Substitutions at the interface between a nanobody and a DNA repair methyltransferase

The target was a methylated-DNA–[protein]-cysteine S-methyltransferase from a Clostridia bacterium. Its binding site comprised a helix near the C terminus and the neighbouring loops. Every structure and binding outcome described here was predicted by computation, and none was measured.

Target sequence: MYYSIWHTEFGWMGALGDEQGLAYIVLPKSAEAEVFEILKRHATTDRLEEKPSLFADLIREINCYFQGAAFDFTRFKLQWQLVTPYRQKVLRKAMEIPYGETRTYKWLAEAVGNPKGSRSVGQAMANNPWPIVVPCHRVIGTGGKLTGFGGGLALKERLLALEAGQSK

Starting nanobody: QVQLQESGGGLVQPGGSLRLSCAASGSIDGIIFMGWYRQVPGKERELVATIFSDDGTTFADSARGRFTISRGNAKNTVYLQMNNLKPEDTAVYYCWSLKVTRTLTPTWGQGTQVTVSS

Predicted starting complex, target first:
Amino acid sequence: MYYSIWHTEFGWMGALGDEQGLAYIVLPKSAEAEVFEILKRHATTDRLEEKPSLFADLIREINCYFQGAAFDFTRFKLQWQLVTPYRQKVLRKAMEIPYGETRTYKWLAEAVGNPKGSRSVGQAMANNPWPIVVPCHRVIGTGGKLTGFGGGLALKERLLALEAGQSK
Amino acid sequence: QVQLQESGGGLVQPGGSLRLSCAASGSIDGIIFMGWYRQVPGKERELVATIFSDDGTTFADSARGRFTISRGNAKNTVYLQMNNLKPEDTAVYYCWSLKVTRTLTPTWGQGTQVTVSS
């Protein structure tokens, strides 16, 4: 497997994958070493090779996104076989949420044909391997509550503020 | 509907200080941040400072080290303390907030003039 770690204004990020697509994205952390440990934990092999060239477009577009550019990220190939068929359905629906908009967990559950399944949809969001590319931060609780996010609620607030045009 | 009311602008000499305040009223539940933009005539608005619900803050490079942002006891009021003011800080200062809804549309105040001149 290949990886890259890069710095952003929100902290250190990482990506894991190969020519078949992205396997995992690490949300911003305060230390580069922390990112590497997370990548190791998600790797399916003992052999990680740093290959920044494989992730160059992803790194560029994420950095532009943090500067306020609106991307939909649908051009990136994802290793969908790494998640269950149900979670694939949920995550693909979440990718339809436009930049600068939110949807509720209830909406997402209804949209995938499981209207009583807000908890299972929440688990799919919490275990999203490709945050930002699959915009789980745009999924919120009833009444606008930020009920959970893999990178913590503070980062979720900052991503929503970014999309509202708050940050540089 | 959220309403934002700024106060504290005015005329000050270079090197002086001003404290701006912004009070949010109306349907304020669910506001995730409040902050300040400024606009110099003939230029685009620029972010100055933001305070989030966890009291984390961000600052533009031009403000870092000279300005601080804080929240009042009621949490619906924020203050921008501006120290060591320079003529380049002359602008209309706008309070900004976001309430999380289906569409992420921020609320803006009417603005308060800050003028730094001798």
């Amino acid at each position: 497997m290949y990886y890259s770690i890069w710095h952003t204004e929100f902290g250190w990020m990482g990506a894991l994958g190969d020519e078949q697509g992205l396997a995992y994205i690490v949300l911003p952390k305060s230390a580069e070493a922390e990112v590497f440990e997370i990548l190791k934990r998600h790797a399916t092999t003992d052999r990680l090779e740093e290959k920044p060239s494989l992730f160059a477009d992803l790194i560029r577009e994420i950095n532009c996104y943090f500067q306020g550019a609106a991307f939909d990220f649908t051009r990136f190939k994802l290793q969908w076989q790494l998640v269950t068929p149900y979670r694939q359905k949920v995550l693909r629906k979440a990718m339809e949420i436009p930049y600068g908009e939110t949807r509720t967990y209830k909406w997402l559950a209804e949209a995938v044909g499981n209207p009583k399944g807000s908890r299972s949809v929440g688990q799919a969001m919490a275990n999203n391997p490709w945050p930002i590319v699959v915009p789980c931060h745009r999924v919120i609780g009833t009444g606008g509550k930020l009920t959970g996010f893999g990178g913590g609620l503070a980062l979720k607030e900052r991503l929503l503020a970014l999309e509202a045009g708050q940050s540089k | 509907q959220v309403q934002l009311q700024e106060s504290g602008g005015g005329l000050v000499q270079p090197g002086g200080s001003l404290r701006l305040s912004c009070a949010a009223s109306g349907s304020i539940d669910g506001i995730i941040f409040m902050g300040w933009y400024r606009q110099v005539p003939g230029k685009e608005r620029e972010l100055v400072a933001t305070i989030f619900s966890d009291d984390g803050t961000t600052f533009a490079d031009s403000a870092r080290g000279r300005f601080t942002i804080s929240r009042g006891n009621a949490k619906n009021t924020v203050y921008l303390q501006m120290n060591n003011l320079k003529p380049e800080d002359t602008a209309v200062y706008y309070c900004w907030s976001l309430k999380v809804t289906r569409t992420l549309t921020p609320t803006w105040g009417q603005g308060t003039q800050v003028t730094v001149s001798s």

Residues were numbered sequentially along each chain, without an antibody numbering scheme. All substitutions were in the binder, and each mutant was built from and compared with the best design so far, the incumbent.

The first mutant combined F33I in CDR1 with P106V in CDR3. F33 had packed against target A161, while P106 grazed target A164. Its predicted binding trailed that of the starting design by a wide margin. No reliable pose emerged, and the two effects could not be separated.

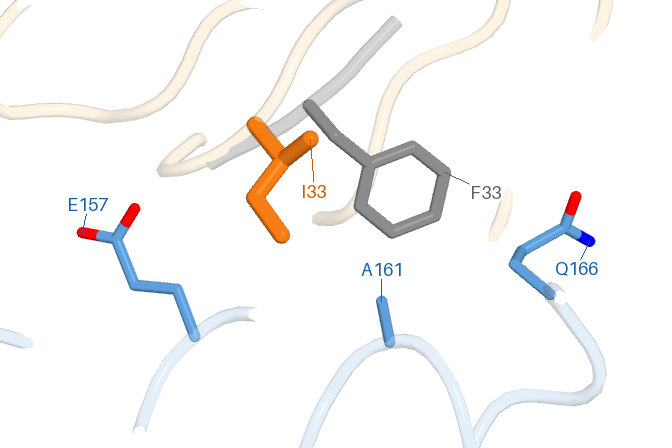
F33I near target E157, A161 and Q166, with the old side chain in gray, the new one in orange and target residues in blue. The close-ups each come from a single predicted structure, whose polar contacts are dashed; a bond that most other predictions lack is treated as absent in the text.

P106V was then made alone, replacing the proline at the edge of target A164. With this substitution, binding was likely to be much poorer. The model again found no convincing pose. Proline restricts the backbone, so its loss may have loosened CDR3.

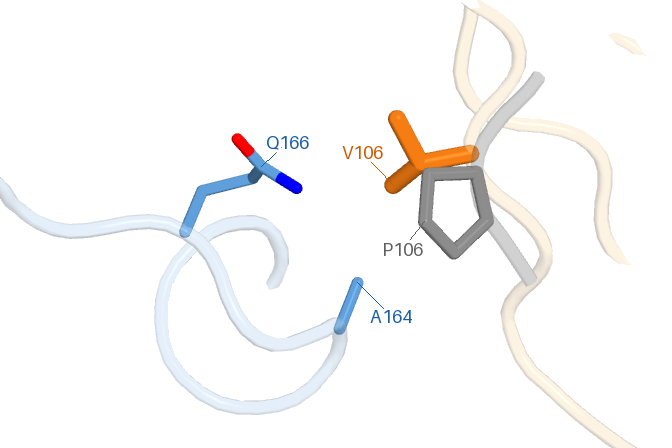
P106V beside target A164 and Q166.

The next mutant paired F33V, at the contact with target A161, with G56S in CDR2, where glycine had brushed target R158. According to the structural model, the pair increased binding, and this mutant became the incumbent. V33 only skimmed A161 and S56 made no stable contact. Binder P106 now packed against target A164, although binder D54 lost both its salt bridge to R158 and its unfavourable proximity to target E157. The smaller residue at 33 may have let the binder settle differently, but neither substitution was isolated.

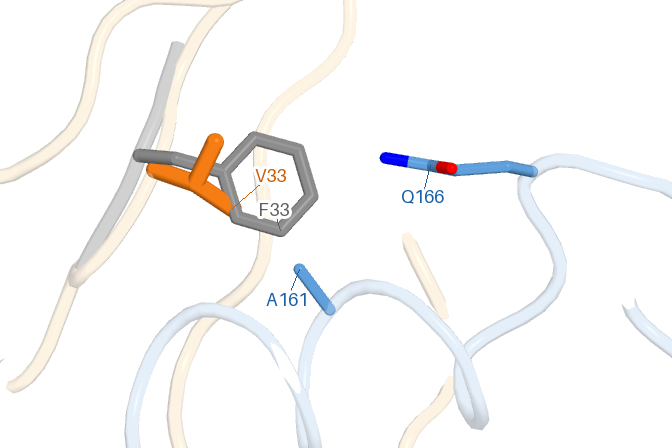
F33V near target A161 and Q166.

T101G and P106V followed in CDR3, where T101 had made a backbone hydrogen bond to target T102 and P106 rested on target A164. Predicted binding fell far short of the incumbent's. G101 kept the bond and V106 reached target A164 and Q166, but binder L98 lost A164 and binder V100 lost target L146 and L160. The loop's hydrophobic packing appeared to have suffered.

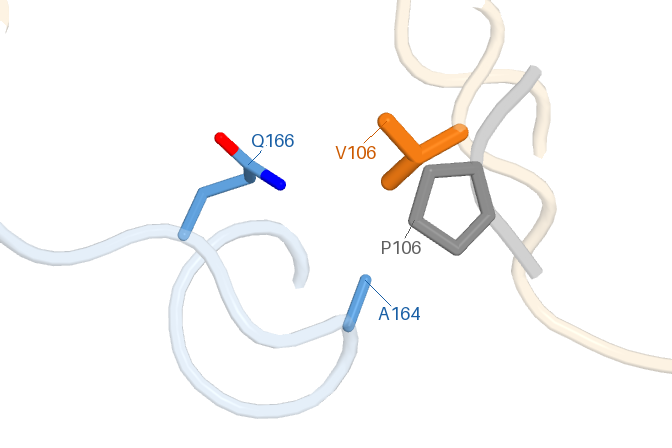
P106V with target A164 and Q166.

V33I added a methyl group to a side chain that had scarcely reached target A161. Binding was expected to be poorer as a result. I33 packed against target E157 and A161, while neighbouring binder I32 lost target L160. One contact may have come at the expense of another.

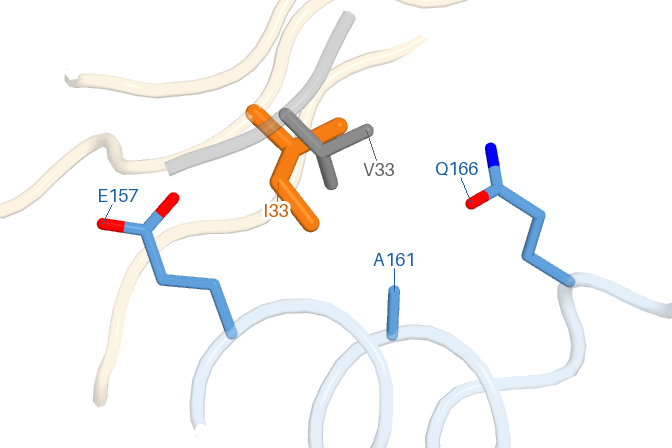
V33I near target E157, A161 and Q166.

P106V was next made alone in the incumbent, where the proline lay against target A164. In the model, it decreased binding greatly. Valine contacted target A164 and Q166, but the pose shifted, separating binder I32, L98 and V100 from target L160, A164 and G144, respectively. This again suggested that proline mattered for the shape of the loop.

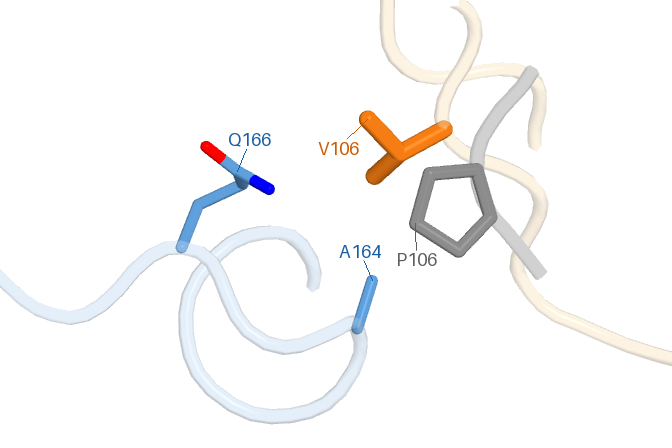
P106V against target A164 and Q166.

L104K changed a CDR3 leucine that had packed among target G100, T102, L160 and A164 and formed a backbone hydrogen bond with G100. Computed binding lagged far behind that of the incumbent, and no dependable pose was obtained. This largely nonpolar recess probably could not accommodate a charge.

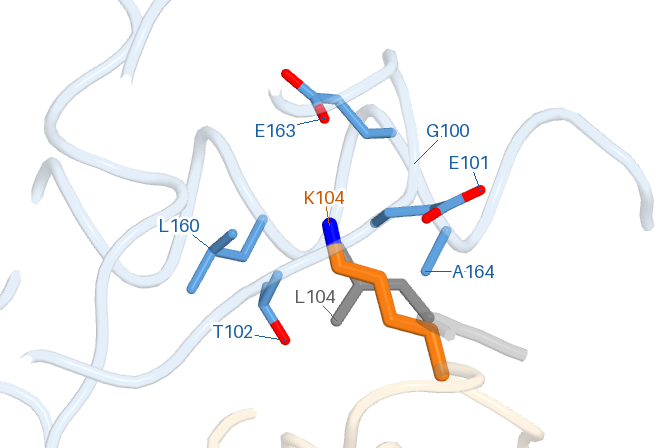
L104K amid target G100, T102, L160, E163 and A164.

V33I was then combined with T58L in CDR2. The original residues had lightly touched target A161 and R158, respectively. Binding was likely to be comparable, and the incumbent was retained. I33 packed against target E157, and L58 remained marginal. Target L160 lost binder I32 and V100 but gained binder L98. The contacts did not explain why the pair fared better than V33I alone.

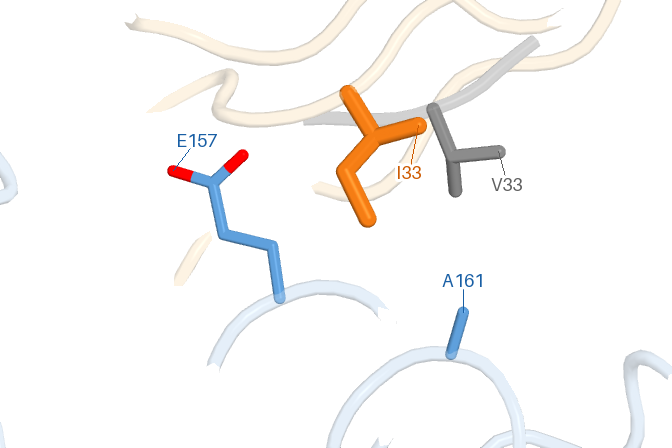
V33I near target E157 and A161.

T101G and T103S trimmed two CDR3 threonines, the former backbone-bonded to target T102 and the latter skirting target G100 and E101. The model indicated that they decreased binding sharply. Those contacts survived, but binder V100 lost target L160 and binder P106 lost target A164. Removing two β-branched side chains may have made the loop too flexible.

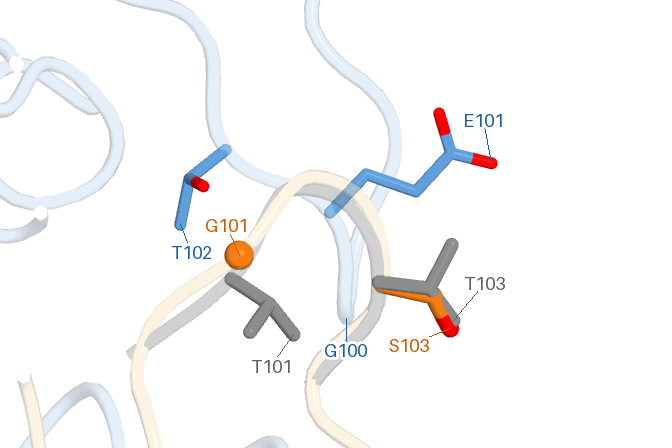
T101G and T103S alongside target G100, E101 and T102.

S56F placed an aromatic ring at a CDR2 position with no lasting target contact. Its predicted binding surpassed that of the incumbent, which it replaced. F56 packed against target R158, binder D54 regained its salt bridge to that arginine, and binder F52 returned to target A161. These gains apparently outweighed the loss of binder I32's contact with target L160 and binder S53's backbone bond to target E157. Aromatic rings pair well with arginine, and this one may have steadied R158.

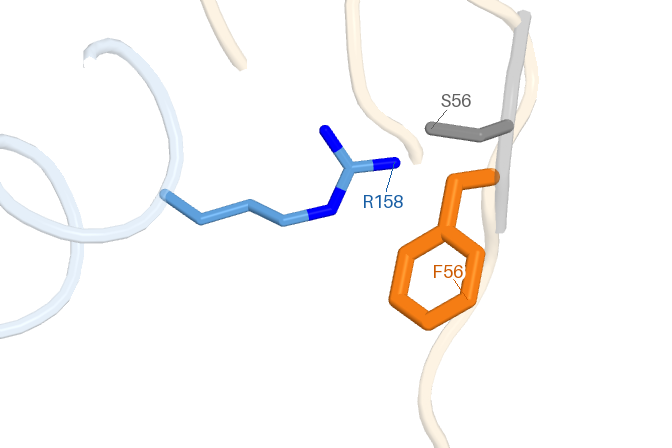
S56F beside target R158.

The following mutant combined F56S, removing the ring from target R158, with R102Y in CDR3. Binder R102 had formed a backbone hydrogen bond with target T102 and packed against target R103 despite their like charges. With both substitutions, binding was expected to be far poorer. Y102 kept these contacts and added a hydrogen bond to R103, but S56 had no steady partner. Salt bridges from binder D54 to R158 and from framework E44 to target K168 disappeared. The reversion probably accounted for some of the decline, leaving tyrosine's share uncertain.

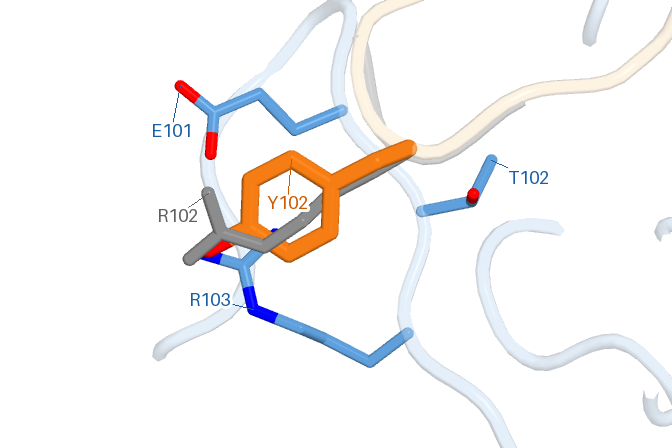
R102Y near target E101, T102 and R103.

V100I and T103G were introduced together in CDR3. V100 had nestled among target I140, G144, L146 and L160, while T103 brushed target G100 and E101. According to the model, the pair decreased binding substantially. The pose moved, I100 no longer reached I140, and binder R102 lost its backbone bond to target T102. Either crowding by isoleucine or flexibility from glycine could have been responsible.

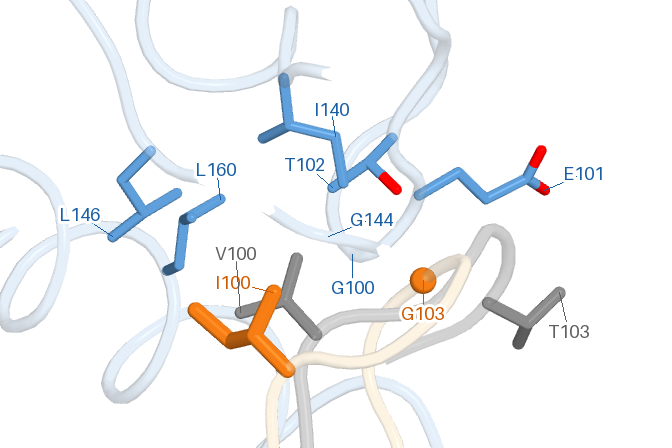
V100I and T103G with target G100, T102, I140, G144, L146 and L160.

S53Y and D54N altered CDR2, where S53 had hydrogen-bonded to target E157 and D54 had paired with target R158. Modelled binding trailed that of the incumbent. Y53 merely grazed E157, and N54 grazed target A154 and E157. Losing both polar interactions with the charged helix was the likely cause.

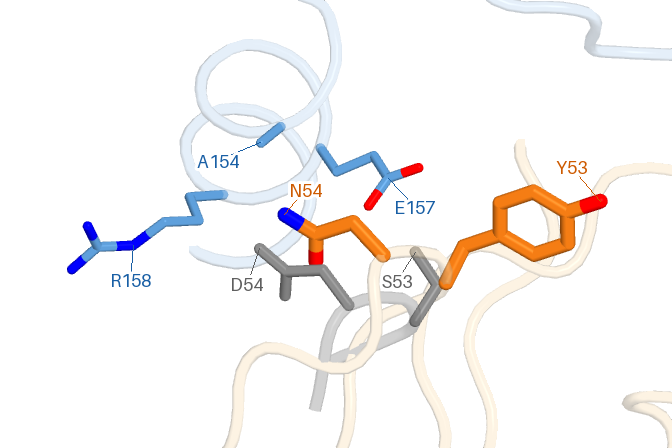
S53Y and D54N near target A154, E157 and R158.

T103R and P106T replaced CDR3 residues that had, respectively, skimmed target G100 and E101 and packed against target A164. Binding was likely to be much poorer with this pair, and the model could not place the binder confidently. The result fitted a need for proline, although arginine may also have contributed.

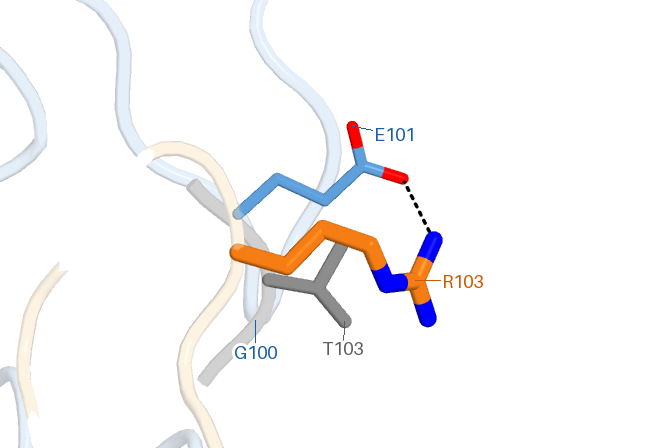
T103R near target G100 and E101.

F52E exchanged a CDR2 ring that had lain across target E157, R158 and A161 for an acidic side chain. It markedly decreased predicted binding and yielded no reliable pose. Although glutamate might have paired with R158, it removed a broad packing surface and was probably repelled by E157.

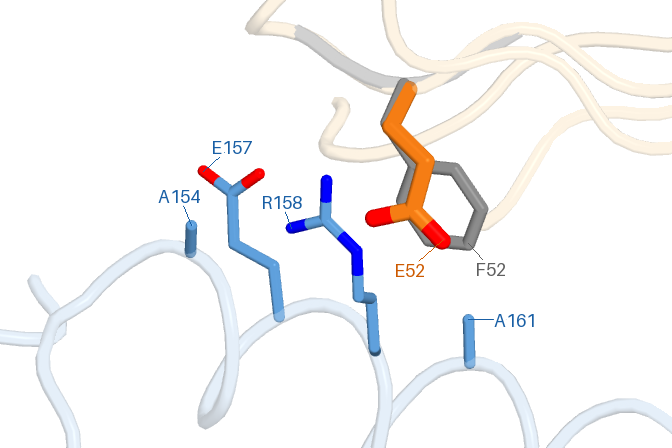
F52E, superimposed on the incumbent's pose, with target A154, E157, R158 and A161.

I32K in CDR1 was combined with L104K. I32 had packed against target E157, and L104 had filled the recess formed by target G100, T102, L160 and A164. Predicted binding fell well below the incumbent's, with no credible pose. Since L104K alone had been similarly damaging, little could be learned about lysine at 32.

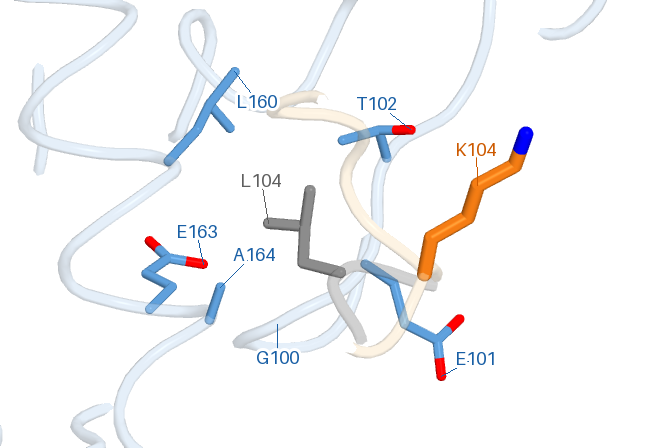
L104K, superimposed on the incumbent's pose, amid target G100, T102, L160, E163 and A164.

The best design overall was the S56F mutant, which differed from the start by F33V and G56F. Its predicted binding was far better than that of the starting nanobody, and its interface was modelled with moderate confidence.

Final nanobody: QVQLQESGGGLVQPGGSLRLSCAASGSIDGIIVMGWYRQVPGKERELVATIFSDDFTTFADSARGRFTISRGNAKNTVYLQMNNLKPEDTAVYYCWSLKVTRTLTPTWGQGTQVTVSS

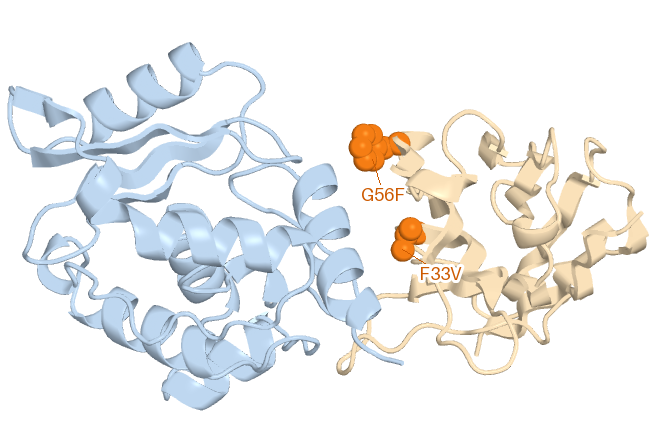
The final complex, with the target in pale blue, the binder in pale orange and the side chains differing from the start as orange spheres.

Taken together, the predictions favoured a binder that gripped two neighbouring surfaces. On the target helix, E157, R158 and A161 were best served by aromatic rings at binder 52 and 56, a small hydrogen-bonding residue at 53 and an acid at 54, with a compact valine nearby at 33. The nonpolar surface around target I140, L146, L160 and A164 suited aliphatic side chains at binder 98, 100 and 104, together with proline at 106, while the CDR3 backbone bonded to target G100 and T102. The predictions argued against placing a charge at 104 or an acid at 52, against replacing P106 and, more tentatively, against glycine at 101 or 103. Extra contacts were of little predicted value when they displaced this packing.